# Design review: a minibinder against TsaE

The target is TsaE, a tRNA threonylcarbamoyladenosine biosynthesis protein from candidate-phylum bacteria. Its site is an exposed strand edge flanked by loops and a helix.

Target sequence: MKTYITKNSEETEKLGRSLARSIKPPAIIALESDLGGGKTTLVKGLAKGLGIKENVVSPTFVLERIYRIPKRPYSLYHYDLYRIKPDDILVDEILENAKDNVVAIEWAEKIAKKLPKIAIRVRIYSLREQDKRKIAIKGPTG

Starting binder, 63 residues: QEELTEEEIEALIRAAAKNGPKSDRIRIRLEATPDSEDRIAFIRYLAKKYGLEDRVYVTVVVN

In silico complex, binder last:
Amino acid sequence: MKTYITKNSEETEKLGRSLARSIKPPAIIALESDLGGGKTTLVKGLAKGLGIKENVVSPTFVLERIYRIPKRPYSLYHYDLYRIKPDDILVDEILENAKDNVVAIEWAEKIAKKLPKIAIRVRIYSLREQDKRKIAIKGPTG
Amino acid sequence: QEELTEEEIEALIRAAAKNGPKSDRIRIRLEATPDSEDRIAFIRYLAKKYGLEDRVYVTVVVN
Repeated sequence: MKTYITKNSEETEKLGRSLARSIKPPAIIALESDLGGGKTTLVKGLAKGLGIKENVVSPTFVLERIYRIPKRPYSLYHYDLYRIKPDDILVDEILENAKDNVVAIEWAEKIAKKLPKIAIRVRIYSLREQDKRKIAIKGPTG
Repeated sequence: QEELTEEEIEALIRAAAKNGPKSDRIRIRLEATPDSEDRIAFIRYLAKKYGLEDRVYVTVVVN
């Protein structure tokens, strides 16, 4: 497990960008934090590092947003489970998509017991300084 | 697969409501456009109106 301290959202985004260098399918990035903790900021960095030009926005009101990755035969699937009660069918779909794509899951604690060994688990903690974060990254296996 | 119109989306949600609580989940695929957030809000409103919030799933494809 590796732990990082970020001073602001720009540093959190930069960390996401650096994670992209080692990410190729099969890939799951499972994110946990409090609301507003920086999950989407990390995914913005990840998307930039994958070469995605489009702006990444929170998928909170939808199940997912899918972004094509330039010059790759695969996409980034950005899920948000905040408003979802995931059942086995949905989990199987997410895991199936991860075989051939990069999957990033916000609020992944809702399916934590069903995540495969290949999942990279990211937990973001807010620190006392308003924009400062502690980011713990564990994976692909524990 | 072609994106559904707003009329087609409402018809789909209304039909699912008539079939009762054991209907399959409704999957609606949207392309990311300037009006897609308004369309998402409309779909969420219909899902709430018909009691299907946990069975209406929206996917947004960003090209």

The binder's second strand pairs with the target through backbone hydrogen bonds from binder V58, V60 and V62 to target L63, E64 and I66. Binder Y57 rests against target L63, I84 and L90, while binder R25, R27 and E37 form salt bridges with target D87, E93 and R65, respectively.

All structures and binding effects here are computed, not measured. Each variant is built on the reference, the best design so far, and compared with it.

## 1. Positions 37 and 62

Carrying E to W at position 37 and V to A at position 62, the binder is predicted to be far weaker than the reference. Binder W37 trades the salt bridge with target R65 for contact with target F61, while A62 keeps valine's partners. Lost charge pairing and thinner packing may both contribute.

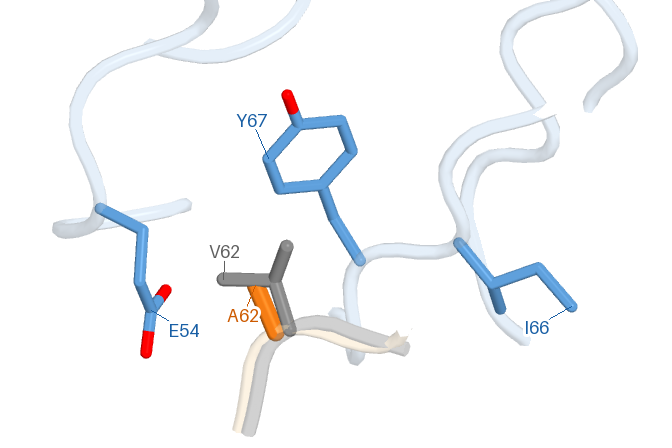
V to A at binder position 62, with the old side chain gray, the new one orange, and target E54, I66 and Y67 blue. Only one of the repeated predictions is pictured each time, with dashes for its possible hydrogen bonds; some don't hold up in repeat predictions, and the text doesn't count them.

## 2. Positions 25 and 58

With R to K at position 25 and V to E at position 58 introduced, predicted affinity holds about steady. Binder K25 loses the salt bridge to target D87, but E58 gains one to target R83 and stays paired with the target strand. The effects may cancel, or both may be small. The reference stays.

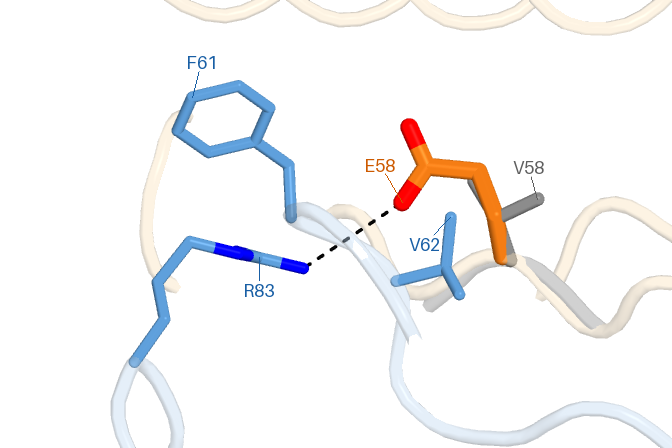
V to E at binder position 58, with target F61, V62 and R83.

## 3. Positions 8 and 43

With E to Q at position 8 and I to V at position 43, the binder is expected to hold the target about as firmly. Neither helical position makes lasting contact with the target before or after, which probably explains the indifference. Neither mutation is kept.

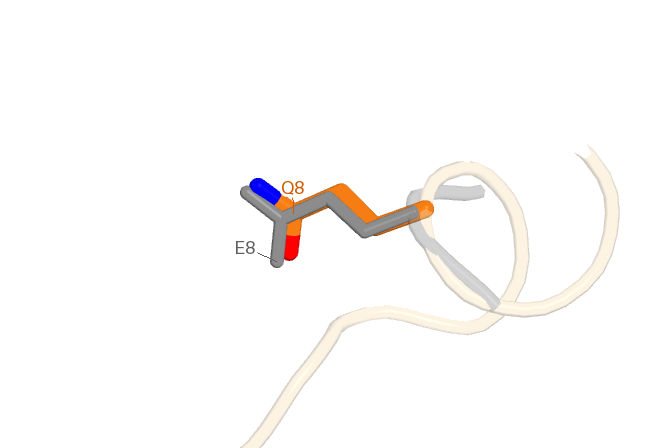
E to Q at binder position 8, with no target residue near enough to draw.

## 4. Positions 25 and 29

The computed outcome of R to M at position 25 and R to P at position 29 is a greatly destabilized complex. Binder M25 only grazes target D87 and its neighbors, without the salt bridge. Position 29 makes no lasting contact either way, but proline lacks a backbone NH and may disrupt the binder's first strand.

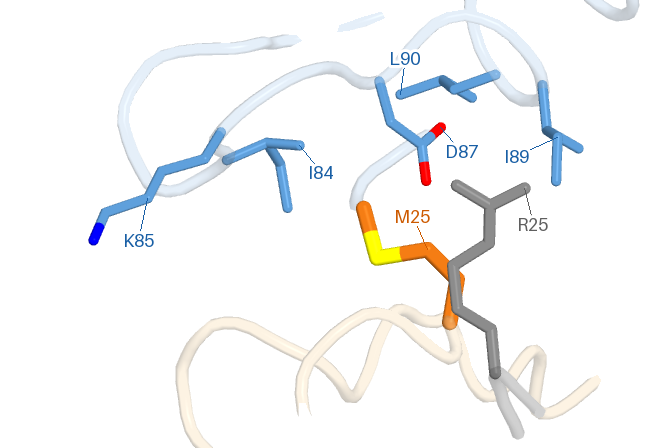
R to M at binder position 25, with target I84, K85, D87, I89 and L90.

## 5. Positions 58 and 62

The binder with V to K at position 58 and V to M at position 62 is predicted to underperform the reference. Strand pairing survives, and binder K58 adds a hydrogen bond to the backbone of target F61. Binder M62 leaves target E54 for R65 and I66, retaining Y67. These flexible side chains may support the strand less well than valine.

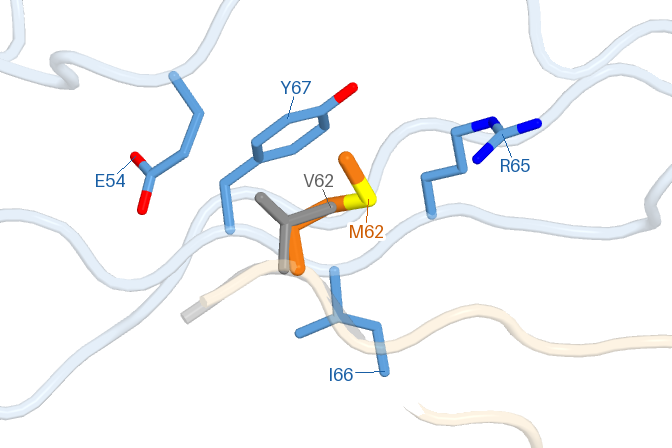
V to M at binder position 62, with target E54, R65, I66 and Y67.

## 6. Positions 37 and 57

All told, the variant with E to W at position 37 and Y to S at position 57 is predicted to bind more weakly. Binder W37 again meets target F61 in place of R65. The short S57 reaches target L63 but not I84 or L90, probably leaving that hydrophobic patch less covered. Either loss could matter.

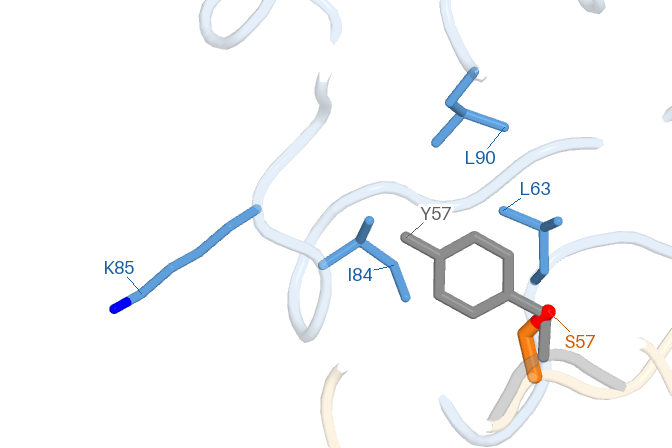
Y to S at binder position 57, with target L63, I84, K85 and L90.

## 7. Positions 25 and 58

Carrying R to Y at position 25 and V to A at position 58, the binder is expected to be much weaker. Binder Y25 lies against target D87 without a salt bridge and hydrogen-bonds to the backbone of target K85. Binder A58 keeps valine's partners, though alanine offers less surface and favors strands less. The contacts alone do not explain so large a drop.

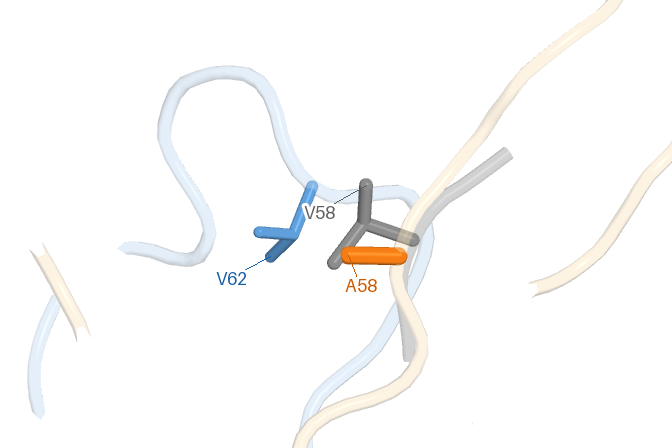
V to A at binder position 58, with target V62.

## 8. Positions 27 and 63

With R to L at position 27 and N to H at position 63 introduced, modelled affinity falls. Binder L27, on the first strand, gives up the salt bridge to target E93 and only brushes target L63. The binder's terminal residue is marginal to the interface before and after, so the lost bridge is the likelier cause.

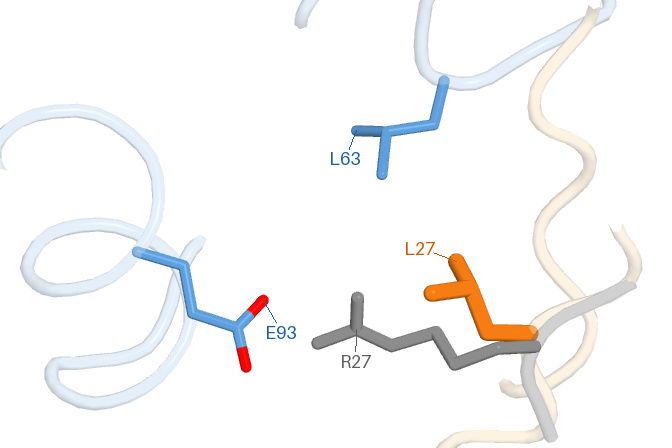
R to L at binder position 27, with target L63 and E93.

## 9. Positions 27 and 62

With R to M at position 27 and V to P at position 62, the binder is predicted to hold the target less firmly. The bridge to target E93 disappears again. Binder P62 touches target I66 and R68 but loses the backbone hydrogen bond to I66, consistent with proline's inability to donate one.

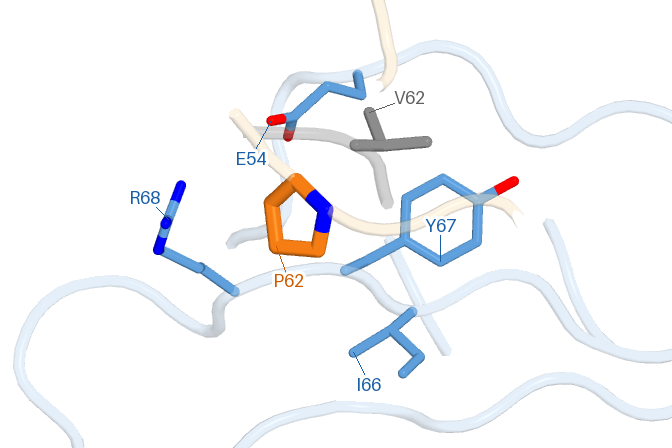
V to P at binder position 62, with target E54, I66, Y67 and R68.

## 10. Positions 37 and 63

The predicted outcome of E to K at position 37 and N to Y at position 63 is a less stable complex. Reversing the charge on the binder's second helix removes the bridge to target R65, leaving K37 without a steady partner. Binder Y63 gains contact with target R68, apparently too little to compensate.

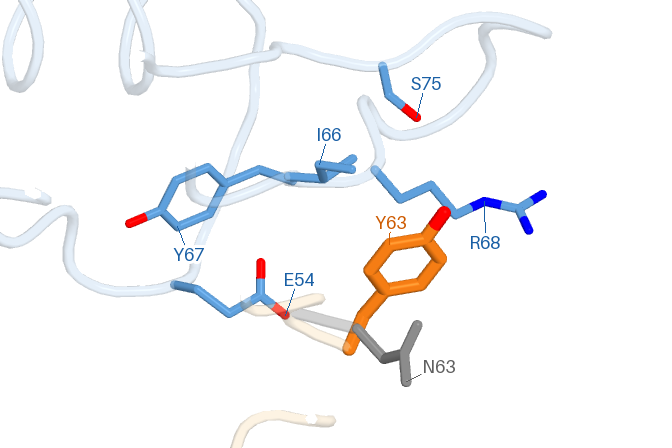
N to Y at binder position 63, with target E54, I66, Y67, R68 and S75.

## 11. Positions 27 and 59

The binder with R to P at position 27 and T to A at position 59 is predicted to fall far short of the reference. It cannot be placed reliably on the target, so its new contacts are unknown. Proline may distort the first strand and cannot bridge to target E93, while alanine lacks threonine's hydroxyl for bonding to target E64.

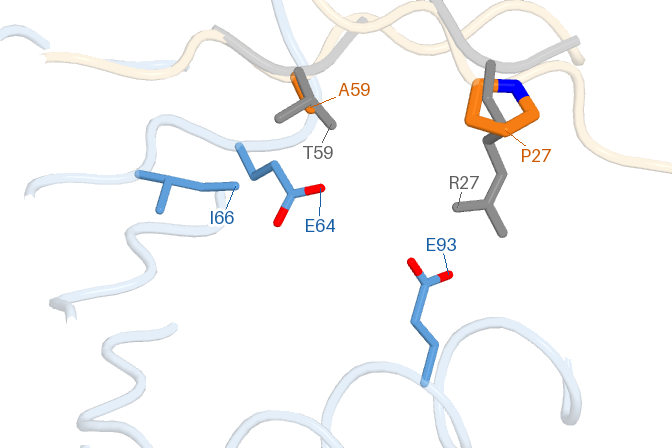
T to A at binder position 59 and R to P at position 27, with target E64, I66 and E93.

## 12. Positions 40 and 57

Overall, the variant with I to D at position 40 and Y to F at position 57 is computed to bind far more weakly. Binder D40 bridges to target R65 while E37 loses that bridge, and F57 keeps target L63 and I84 but not L90. Placing a carboxylate against hydrophobic target F61 and V62 is plausibly costly, though the mutations are not tested apart.

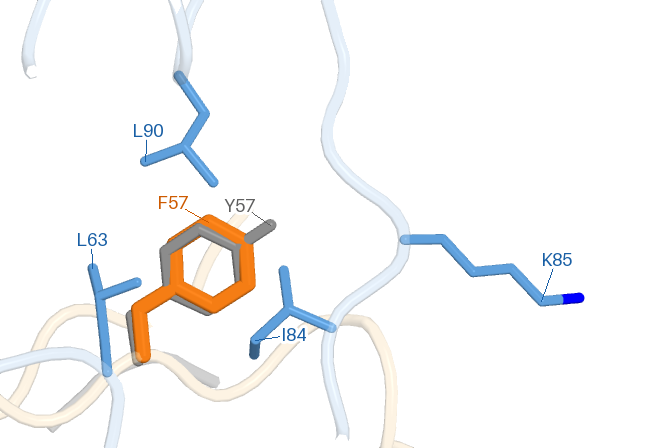
Y to F at binder position 57, with target L63, I84, K85 and L90.

## 13. Positions 58 and 62

Carrying V to I at position 58 and V to D at position 62, the binder is predicted to be weaker than the reference. Backbone pairing extends, with binder I58 reaching target E64 and D62 reaching target R68. However, D62 sits close to the like-charged target E54, and repulsion may outweigh those gains.

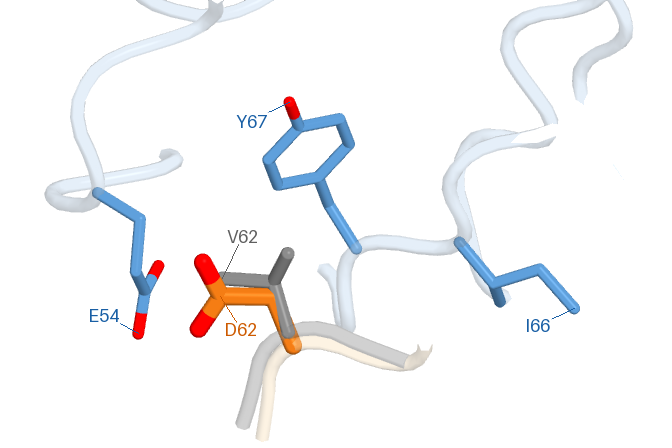
V to D at binder position 62, with target E54, I66 and Y67.

## 14. Positions 25 and 59

With R to K at position 25 and T to D at position 59 introduced, predicted affinity falls sharply. No trustworthy bound arrangement emerges. Because K25 is tolerated in variant 2, suspicion falls on binder D59, which would put a negative charge where threonine hydrogen-bonds to the acidic target E64.

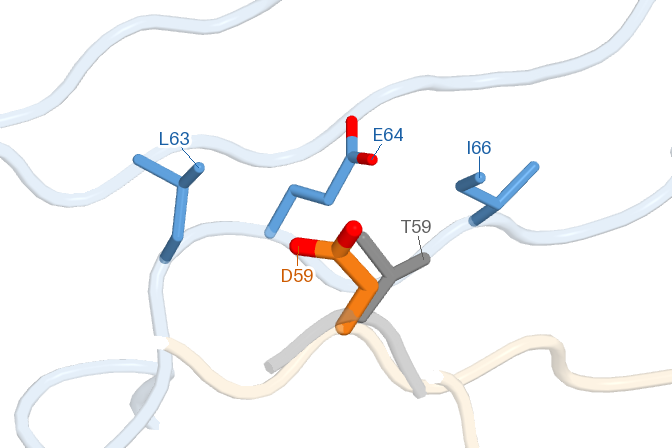
T to D at binder position 59, with target L63, E64 and I66.

## 15. Positions 57 and 62

With Y to N at position 57 and V to F at position 62, the binder is expected to grip the target less firmly. Binder N57, like serine, loses target I84 and L90. Binder F62 adds contact with target R65 and a backbone bond to R68, but binder V60 loses its own contact with R65. The gains seem insufficient to cover the losses.

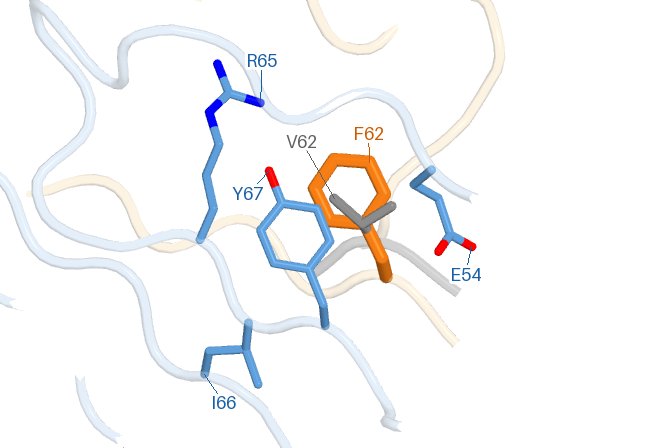
V to F at binder position 62, with target E54, R65, I66 and Y67.

## 16. Positions 13 and 58

The computed outcome of I to F at position 13 and V to I at position 58 is a more stable complex, and this variant becomes the reference. Binder I58 stays against target V62 and extends its backbone pairing to target E64, as in variant 13. A larger branched side chain may seat the strand better. Position 13, in the first helix, has no lasting target contact before or after, but could contribute through the fold.

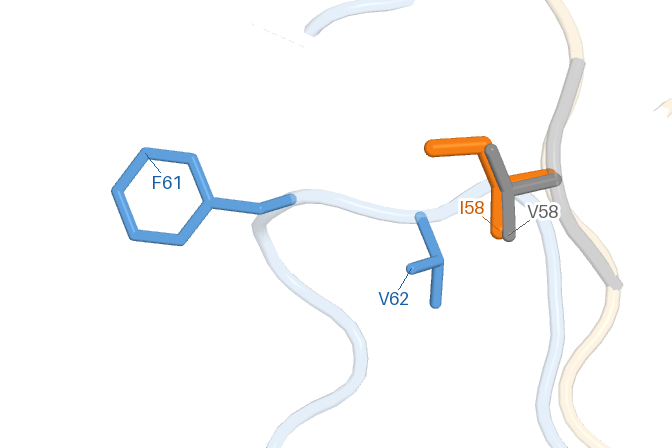
V to I at binder position 58, with target F61 and V62.

## 17. Positions 25 and 44

The binder with R to K at position 25 and R to H at position 44 is predicted to outbind the new reference, and replaces it. Binder H44 hydrogen-bonds to the backbone of target F61, which arginine only skims. Binder K25 gives up the bridge to target D87 and contact with target I89 and L90. The histidine is the likelier source of the gain, though no variant isolates it.

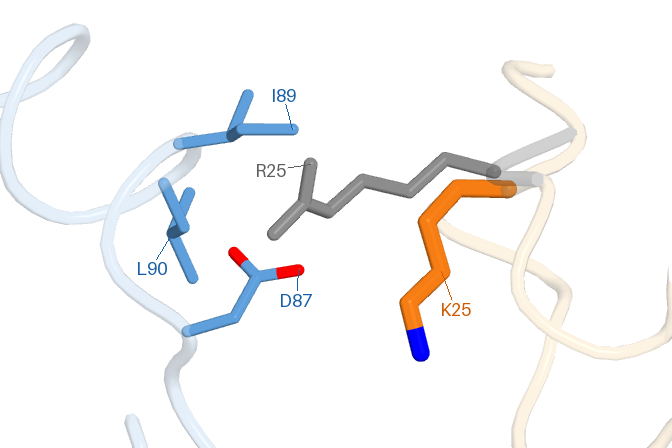
R to K at binder position 25, with target D87, I89 and L90.

## 18. Positions 58 and 61

All told, the variant with I to P at position 58 and V to A at position 61 is predicted to bind far more weakly, and the reference stands. Its placement on the target is uncertain. Binder V61 has only glancing contact with target I66, whereas I58 pairs with target L63 and E64, so proline probably breaks the strand pairing.

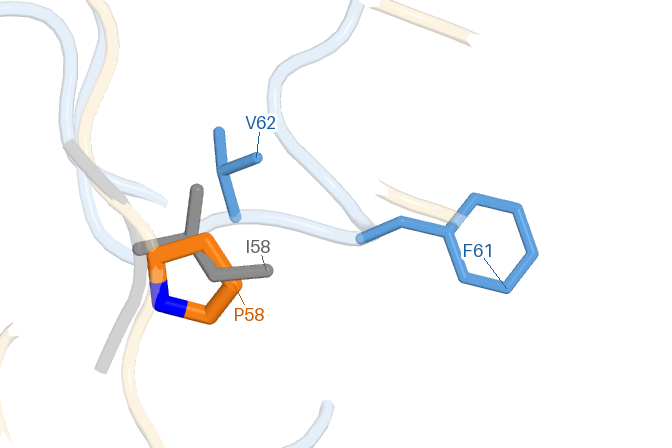
I to P at binder position 58, with target F61 and V62.

## The final design and what the target wants

The best design is variant 17, predicted to bind far better than the start, with a confidently modelled interface. It carries I to F at position 13, R to K at position 25, R to H at position 44 and V to I at position 58.

Final sequence: QEELTEEEIEALFRAAAKNGPKSDKIRIRLEATPDSEDRIAFIHYLAKKYGLEDRVYITVVVN

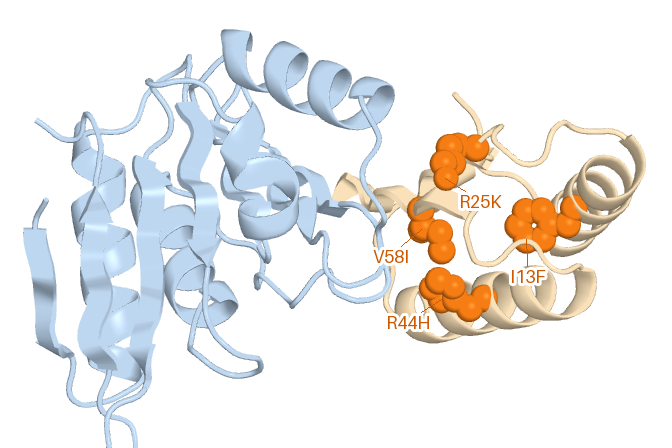
The whole final complex, with the target pale blue, the binder pale orange and the side chains that differ from the start as orange spheres.

The predictions favor a binder strand, positions 57 to 62, paired with the backbone of target L63 to I66. Along it, they favor tyrosine at 57 over target L63, I84 and L90, isoleucine at 58 against target V62, and threonine at 59 bonded to target E64. Valine suits 62, where every variant with a replacement fares worse. Binder V60 also carries the pairing but is never varied.

Around that strand, the favored design has arginine at 27 for target E93, glutamate at 37 for target R65, a hydrophobic residue at 40 for target V62, and histidine at 44 for the backbone of target F61. The bridge to target D87 appears dispensable when binder position 25 is lysine.

The predictions argue against proline in either binder strand, acidic residues at 40, 59 or 62, small polar residues at 57, and giving up the charge pairs at 27 and 37. Because every variant combines two mutations, these preferences for single positions remain inferences.